Fitting a nanobody to a fungal Roadblock/LAMTOR2 protein

A phenylalanine projects from a helix of the target, a Roadblock/LAMTOR2 domain-containing protein from Agaricomycetes, amid a patch of leucines and methionines. The binder facing it is a 120-residue nanobody. All structures and binding outcomes here are computed, and none is measured.

Target sequence: MLMLSTLHTLLSQVLSSPNLHTAVLLTPSGELVSSASEPARPKDEVRIIVGLCGEVWQETREQGCGMVDSELGRIIVLPVDEFEDGPEQVFSEEHQPLMLLALNATDAVEWDELQSKGKALATHLAKPLSKFRELMTVPKPSPSTTAATSPAPPRP

Starting nanobody: EVQLVESGGGLVQPGRSLTLSCAASGFTVSEYAMGWYRQAPGKQRELVAAIVFGMTNYIDSVRGRFTISRDNAKNSIYLQMNSLRPEDTALYYCARIDIDFEEPPPTVYWGQGTQVTVSS

The predicted pose of the binder on its target:
């Protein structure tokens, strides 16, 4: 179920000590939603990563991901949104993903591993988040939810 | 036990504003997807605004006029409704929306609703 505690758990599960040590989930505007890091990582470094990831996304969103080698190590920034099979969604200032996922690792973690783990987690998170978007749209015929027809639970 | 109690509805003139409040108990609002539904006479209930972990979304007819917000200290959500129009007349429901990672439709919990009437 889509809960804030579930996000933290999923972020924690992507970590691989000691080298893949930080995962954060952000709004497209760069606000922190959830984070997980190794206990020894200073909280100030996580805040720096959050700020950096927003800037990285602004520069790389048209490519569909960001990759940076920094003094804080390797950082990948990935969109969390549901995509059609096919070439890609093109993101812009007017067309942002639902959220951003960032992973931070040492250079011992290959870029292919970061991308693979990051894309797998982003795809998993996108499923319940895309249902949130569907609830707000009134598409022609198809996707059904029972949201609008369910009665309130009875009060005790 | 999940409870949602809406308040703040009333009769207002077009162009005016109202703030709806929803007090939640039995769960923590910041942990879940939350929203406001409305049901106008003779129409189906529709989700008009939602908030998920600080992300907000709106249907087009209210975008720029309505603002959903959350106060974690009061375990409450709000709907600020500006520039009200007669078409906004409806019974408004606060809701918790349980979205699963698997494929079942969401389960929605809502309260008794609060009436908003926009009329001269």
């Amino acid at each position: 179920m889509l809960m804030l505690s579930t996000l933290h758990t999923l972020l924690s599960q992507v970590l691989s000590s000691p080298n893949l040590h930080t995962a954060v989930l952000l709004t497209p505007s760069g606000e922190l939603v959830s984070s997980a890091s190794e206990p020894a990582r200073p909280k100030d470094e996580v805040r720096i990563i959050v700020g950096l990831c927003g800037e990285v996304w602004q520069e790389t969103r048209e490519q569909g991901c960001g990759m940076v080698d920094s003094e804080l190590g390797r950082i990948i920034v990935l969109p969390v949104d549901e995509f059609e099979d096919g070439p890609e969604q093109v993101f812009s200032e007017e067309h942002q993903p639902l959220m951003l996922l960032a992973l931070n690792a040492t250079d011992a973690v290959e870029w292919d591993e970061l991308q693979s783990k990051g894309k797998a987690l982003a795809t998993h998170l996108a499923k319940p988040l895309s249902k949130f978007r569907e609830l707000m749209t009134v598409p022609k015929p198809s996707p059904s939810t029972t949201a609008a027809t369910s009665p309130a639970p009875p009060r005790p | 036990e999940v409870q949602l109690v809406e308040s703040g509805g009333g009769l207002v003139q077009p162009g005016r504003s109202l703030t709806l409040s929803c007090a939640a108990s039995g769960f923590t609002v910041s942990e879940y997807a939350m929203g406001w539904y409305r049901q106008a006479p003779g129409k189906q209930r529709e989700l008009v605004a939602a908030i998920v972990f600080g992300m907000t979304n709106y249907i087009d007819s209210v975008r720029g006029r309505f603002t959903i917000s959350r106060d974690n200290a009061k375990n409450s959500i709000y709907l600020q409704m500006n520039s009200l129009r007669p078409e906004d007349t409806a019974l408004y429901y606060c809701a918790r929306i349980d979205i699963d990672f698997e494929e079942p439709p969401p389960t929605v919990y809502w309260g008794q609703g609060t009436q908003v009437t926009v009329s001269s």

Numbering runs sequentially along each chain, without an antibody scheme, making that target phenylalanine Phe132. Each mutant is built from and compared with the reference, the best design so far, which is initially the starting nanobody.

Problem. How is F53L predicted to fare against the reference?

Solution. Far worse. In CDR2, Phe53 nestles among target Leu2, Met3, Leu4, Leu7, Val33 and Met99. With leucine, no reliable binding arrangement emerges. Although still hydrophobic, leucine probably cannot fill the space as the broad ring does. Phe53 stays.

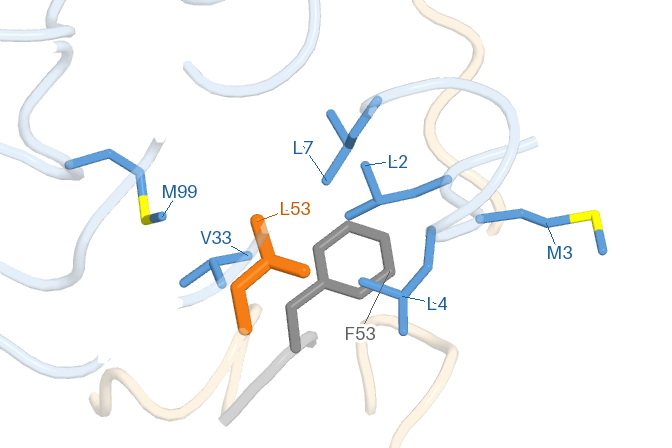
F53L is shown with the old side chain gray, the new one orange, and target Leu2, Met3, Leu4, Leu7, Val33 and Met99 blue. Here and below, any dashes link polar atoms that lie close in one sampled model; the discussion ignores those that don't recur across predictions.

Problem. Is Y109P a predicted gain, loss or wash?

Solution. A large loss, so Tyr109 stays. This CDR3 residue has no consistent contact with the target, yet the mutant's placement becomes uncertain. Proline restricts the backbone and lacks an amide hydrogen, so it may distort the base of the loop.

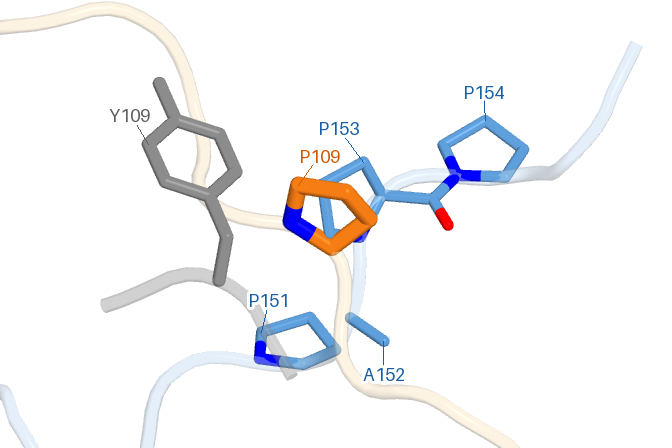
Y109P is overlaid on the reference pose near target Pro151, Ala152, Pro153 and Pro154.

Problem. What is the computed binding outcome of G54T?

Solution. An improvement, making this the new reference. Gly54 in CDR2 makes no lasting contact, whereas threonine brushes target Thr27, Glu31, Leu32 and Val33. Binder Val52 also gains contact with target Leu2. The added side chain may fill a little space or steady the turn beside Phe53.

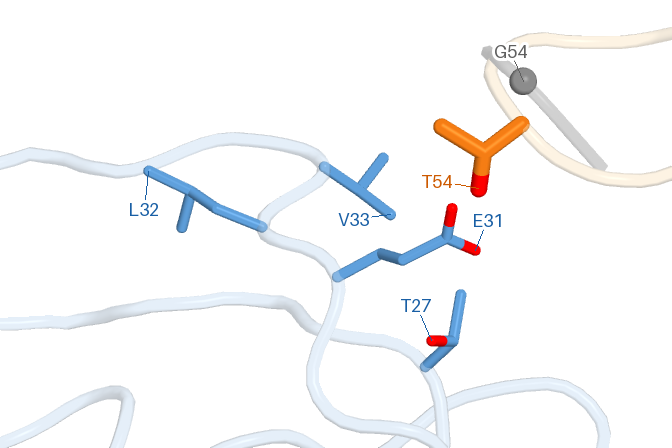
G54T appears with target Thr27, Glu31, Leu32 and Val33.

Problem. Is D98L predicted to strengthen or weaken binding?

Solution. To weaken it greatly. Both aspartate and leucine at this CDR3 position rest against target Met1, but binder Tyr32 loses its own contact with that methionine. So small a change hardly explains the drop; perhaps the aspartate helps shape the loop. Asp98 is kept.

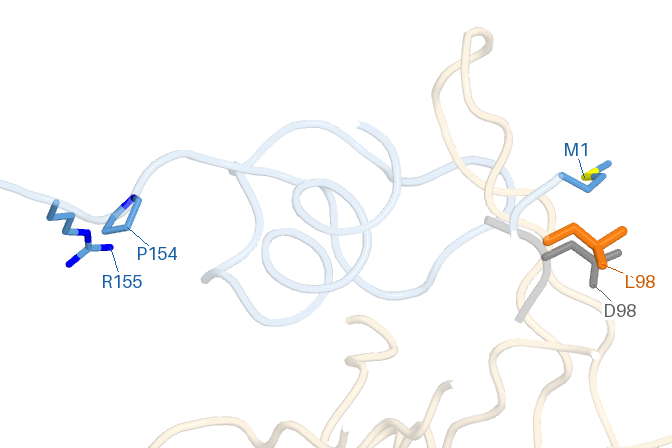
D98L is drawn beside target Met1, Pro154 and Arg155.

Problem. Should I97W be considered a predicted downgrade?

Solution. Yes, a severe one. Ile97 in CDR3 only grazes target Leu135. Tryptophan meets it more fully, but binder Tyr32 loses target Met1 and binder Val52 loses target Leu2. The bulky ring may gain its contact by displacing its neighbours. Ile97 remains.

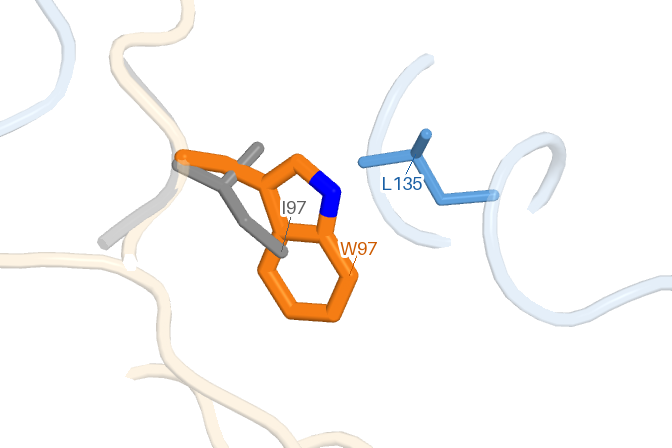
I97W is shown with target Leu135.

Problem. How is T107V+V108E expected to fare against the reference?

Solution. Much worse, and neither mutation is kept. Neither original CDR3 residue steadily touches the target, and the mutant cannot be placed reliably, so contacts offer no explanation. Losing a hydroxyl or adding a charge could upset the loop, but the two effects cannot be separated.

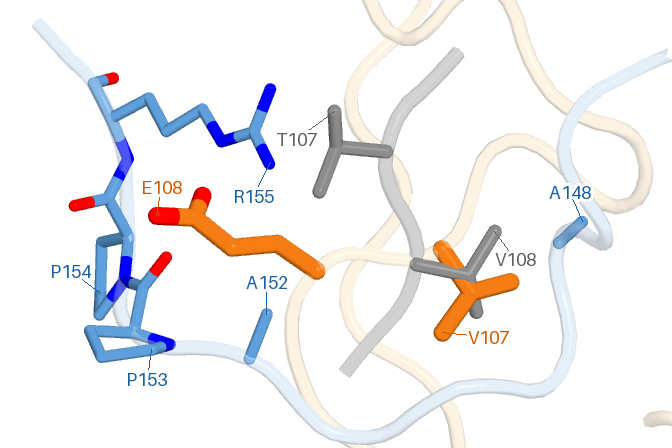
T107V+V108E is overlaid on the reference pose near target Ala148, Ala152, Pro153, Pro154 and Arg155.

Problem. Does F53M compute as a gain, a loss or a wash?

Solution. A heavy loss. The ring's fit against the target's N-terminal residues, Val33 and Met99 gives way to an uncertain complex. Methionine is long and nonpolar, but its flexible chain is probably a poor substitute for a rigid, flat surface. The reference stands.

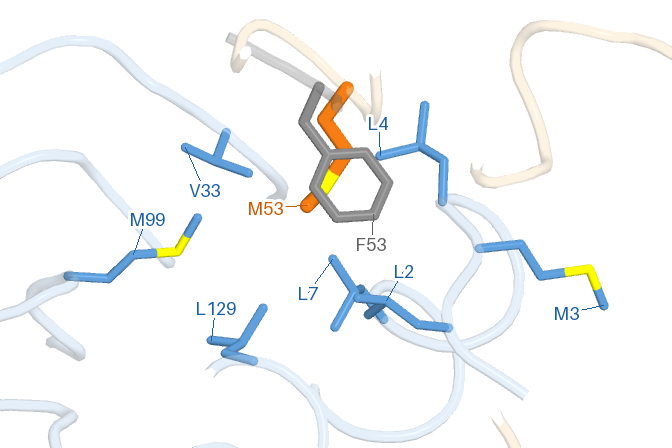
F53M appears among target Leu2, Met3, Leu4, Leu7, Val33, Met99 and Leu129.

Problem. What is the predicted binding outcome of T54G+N57Q?

Solution. No meaningful shift, so the reference is unchanged. In CDR2, glycine gives up threonine's light contacts, while Gln57 touches target Met136 just as asparagine does. Binder Ala33 gains contact with target Phe132. Since G54T helps on its own, glutamine may offset its reversal, though N57Q is not tested alone.

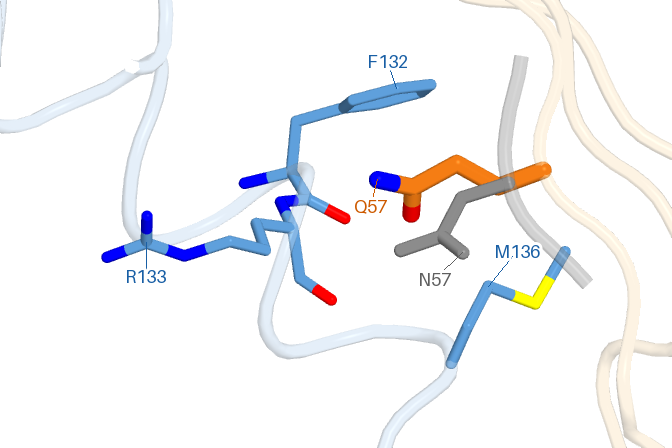
The N57Q mutation is drawn with target Phe132, Arg133 and Met136.

Problem. Is I99R expected to strengthen or weaken binding?

Solution. To weaken it sharply. Ile99 in CDR3 forms a backbone-to-backbone hydrogen bond with target Leu2 and lies against Leu2, Pro128, Lys131 and Phe132. The mutant has no dependable pose, plausibly because arginine brings a long, positively charged chain into a largely nonpolar slot beside a lysine. Ile99 stays.

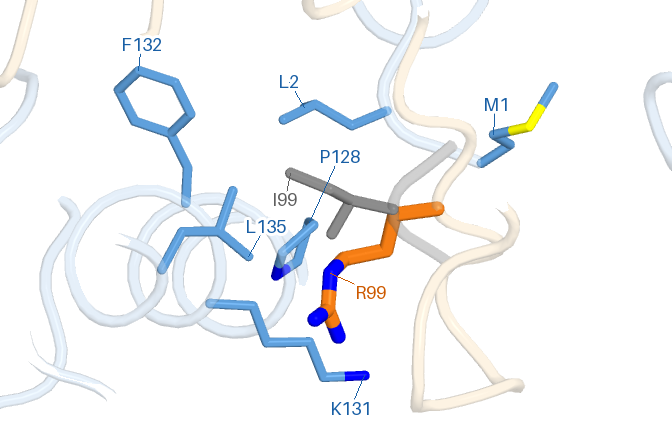
I99R is overlaid on the reference pose among target Met1, Leu2, Pro128, Lys131, Phe132 and Leu135.

Problem. Does T54V count as a downgrade in predicted binding?

Solution. No, it is essentially a lateral move, and Thr54 is retained. The similarly shaped valine skims the same four target residues, suggesting that the hydroxyl is dispensable here. Binder Val52 loses its contact with target Leu2 at no evident cost.

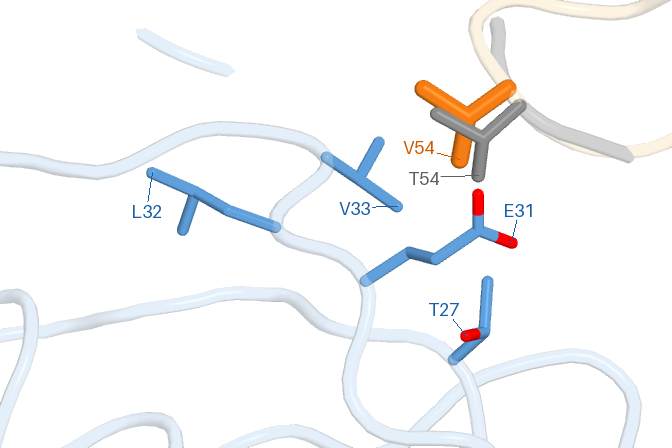
T54V appears beside target Thr27, Glu31, Leu32 and Val33.

Problem. How is F53L predicted to fare now that the reference carries Thr54?

Solution. Far worse again, and it is dropped. Phe53 touches the same six hydrophobic target residues as before, and leucine again leaves the binding mode unresolved. The neighbouring threonine evidently cannot make up for the missing ring.

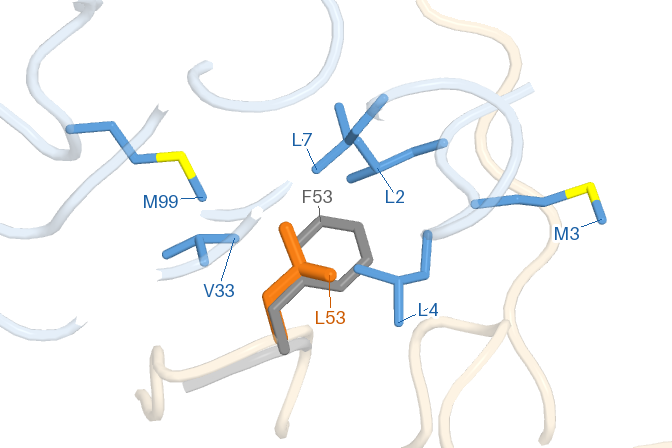
F53L is overlaid on the reference pose with target Leu2, Met3, Leu4, Leu7, Val33 and Met99.

Problem. Is F53V a modelled gain, loss or wash?

Solution. A large loss, leaving the reference in place. Valine yields no convincing complex and is probably too short to span the target cluster from Leu2 to Met99. With leucine and methionine also falling short, hydrophobicity alone seems insufficient here.

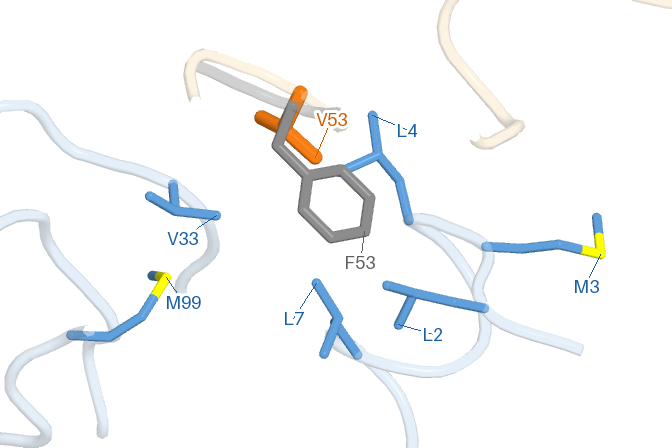
F53V is drawn among target Leu2, Met3, Leu4, Leu7, Val33 and Met99.

Problem. What binding outcome is computed for M55L+D100S?

Solution. An improvement, and both mutations enter the reference. In CDR2, Met55 touches target Leu98, Met99 and Phe132, while leucine keeps only Met99. In CDR3, Ser100 preserves Asp100's backbone hydrogen bond to target Lys131. These contacts do not explain the gain. Leucine's lower flexibility or the removal of a charge might help, but neither mutation can be credited alone.

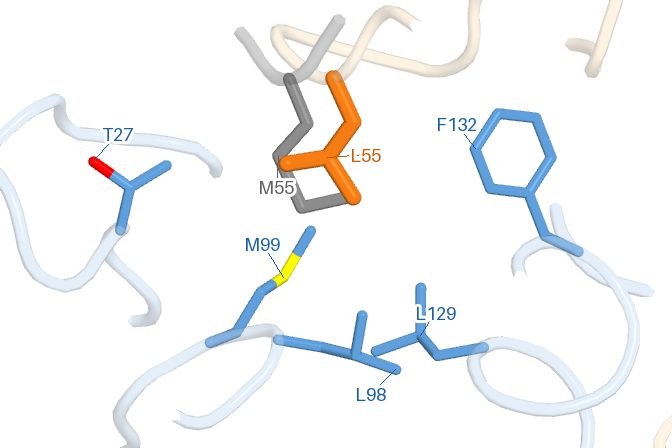
The M55L mutation appears with target Thr27, Leu98, Met99, Leu129 and Phe132.

Problem. Is F101M+E102D predicted to strengthen or weaken binding?

Solution. To weaken it greatly, so both are discarded. Phe101 in CDR3 reaches target Met1, Thr6, Leu10, His124, Leu125 and Pro128, bridging two helices. Methionine loses Thr6, Leu10 and Leu125, while Asp102 keeps Glu102's backbone hydrogen bond to target Lys131. The lost ring is the likelier cause, although the pair does not isolate it.

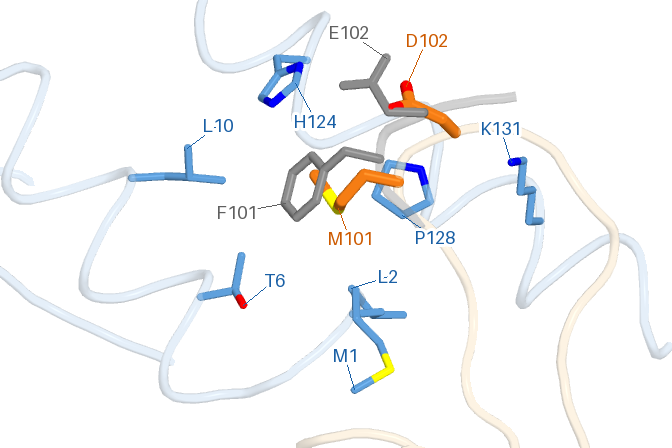
F101M+E102D is shown with target Met1, Leu2, Thr6, Leu10, His124, Pro128 and Lys131.

Problem. Should V52D be regarded as a downgrade in expected binding?

Solution. Yes, a downgrade. Val52 in CDR2 lies against target Leu2 and Phe132, and aspartate keeps only Phe132. Binder Leu55 gains target Phe132 and binder Phe101 gains target Leu2, but the cost of shielding a carboxylate from water probably outweighs these additions. Val52 stays.

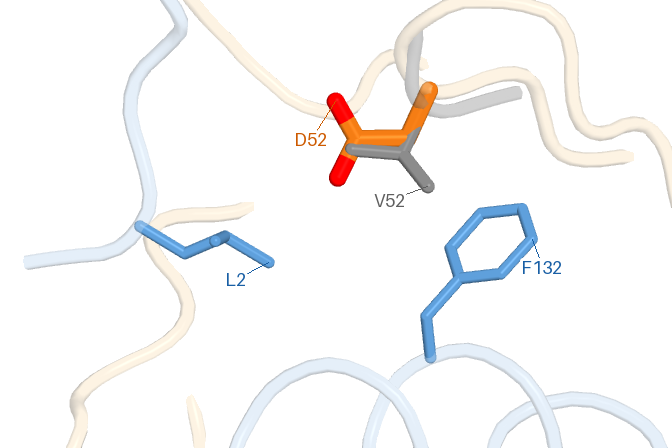
V52D is drawn with target Leu2 and Phe132.

Problem. How is N57L predicted to fare against the reference?

Solution. Better, and it becomes the reference. Asn57 in CDR2 touches only target Met136, whereas leucine also reaches Leu98 and Phe132, a nonpolar patch that likely suits it better than an amide. Elsewhere, binder Thr54 gains a hydrogen bond to the backbone of target Leu32, and binder Glu31 and Ala33 meet target Met3 and Phe132, respectively. In exchange, binder Val52 and Ile99 lose their packing with target Leu2, as does binder Ile97 with target Leu135.

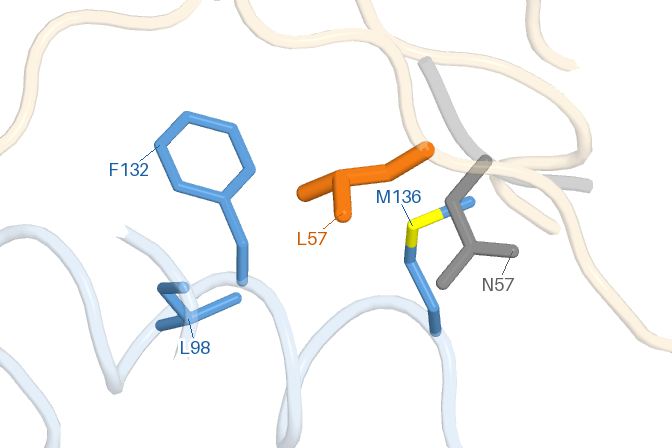
N57L appears beside target Leu98, Phe132 and Met136.

The best design overall carries G54T+M55L+N57L+D100S. It ranks far above the start in predicted binding, and its interface is modelled with confidence.

Final nanobody: EVQLVESGGGLVQPGRSLTLSCAASGFTVSEYAMGWYRQAPGKQRELVAAIVFTLTLYIDSVRGRFTISRDNAKNSIYLQMNSLRPEDTALYYCARIDISFEEPPPTVYWGQGTQVTVSS

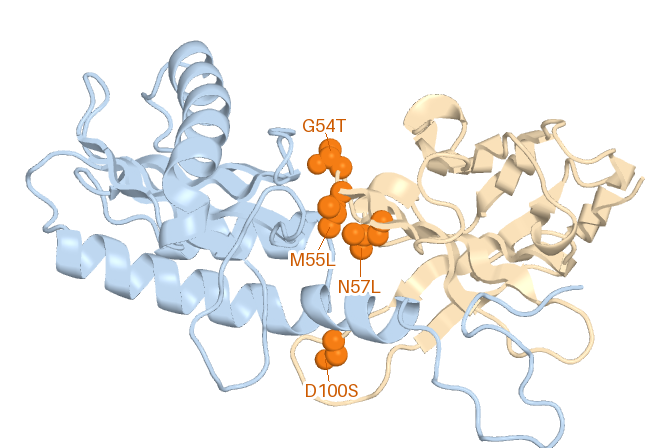
The whole final complex shows the target in pale blue and the binder in pale orange, with side chains that differ from the start as orange spheres.

The predictions favor a largely hydrophobic binding face with closely fitted shapes. On the binder, that means Phe53 against the target's N-terminal cluster, nonpolar Ile99 beside target Pro128 and Phe132, and probably the ring of Phe101 between two target helices. Around target Phe132, they favor valine over aspartate at binder position 52 and leucine over asparagine at 57. A small branched residue, threonine or valine, suits position 54, while Leu55 and Ser100 are supported only as a pair. In the model, backbone hydrogen bonds from binder Glu31 and Ile99 hold target Leu4 and Leu2, respectively.

The predictions argue against nonaromatic replacements for Phe53, a charge like aspartate at 52 or arginine at 99, and tryptophan's bulk at 97. They also favor leaving Asp98 and the CDR3 stretch from Thr107 to Tyr109 intact, since residues with little or no target contact may still support the loop that meets it.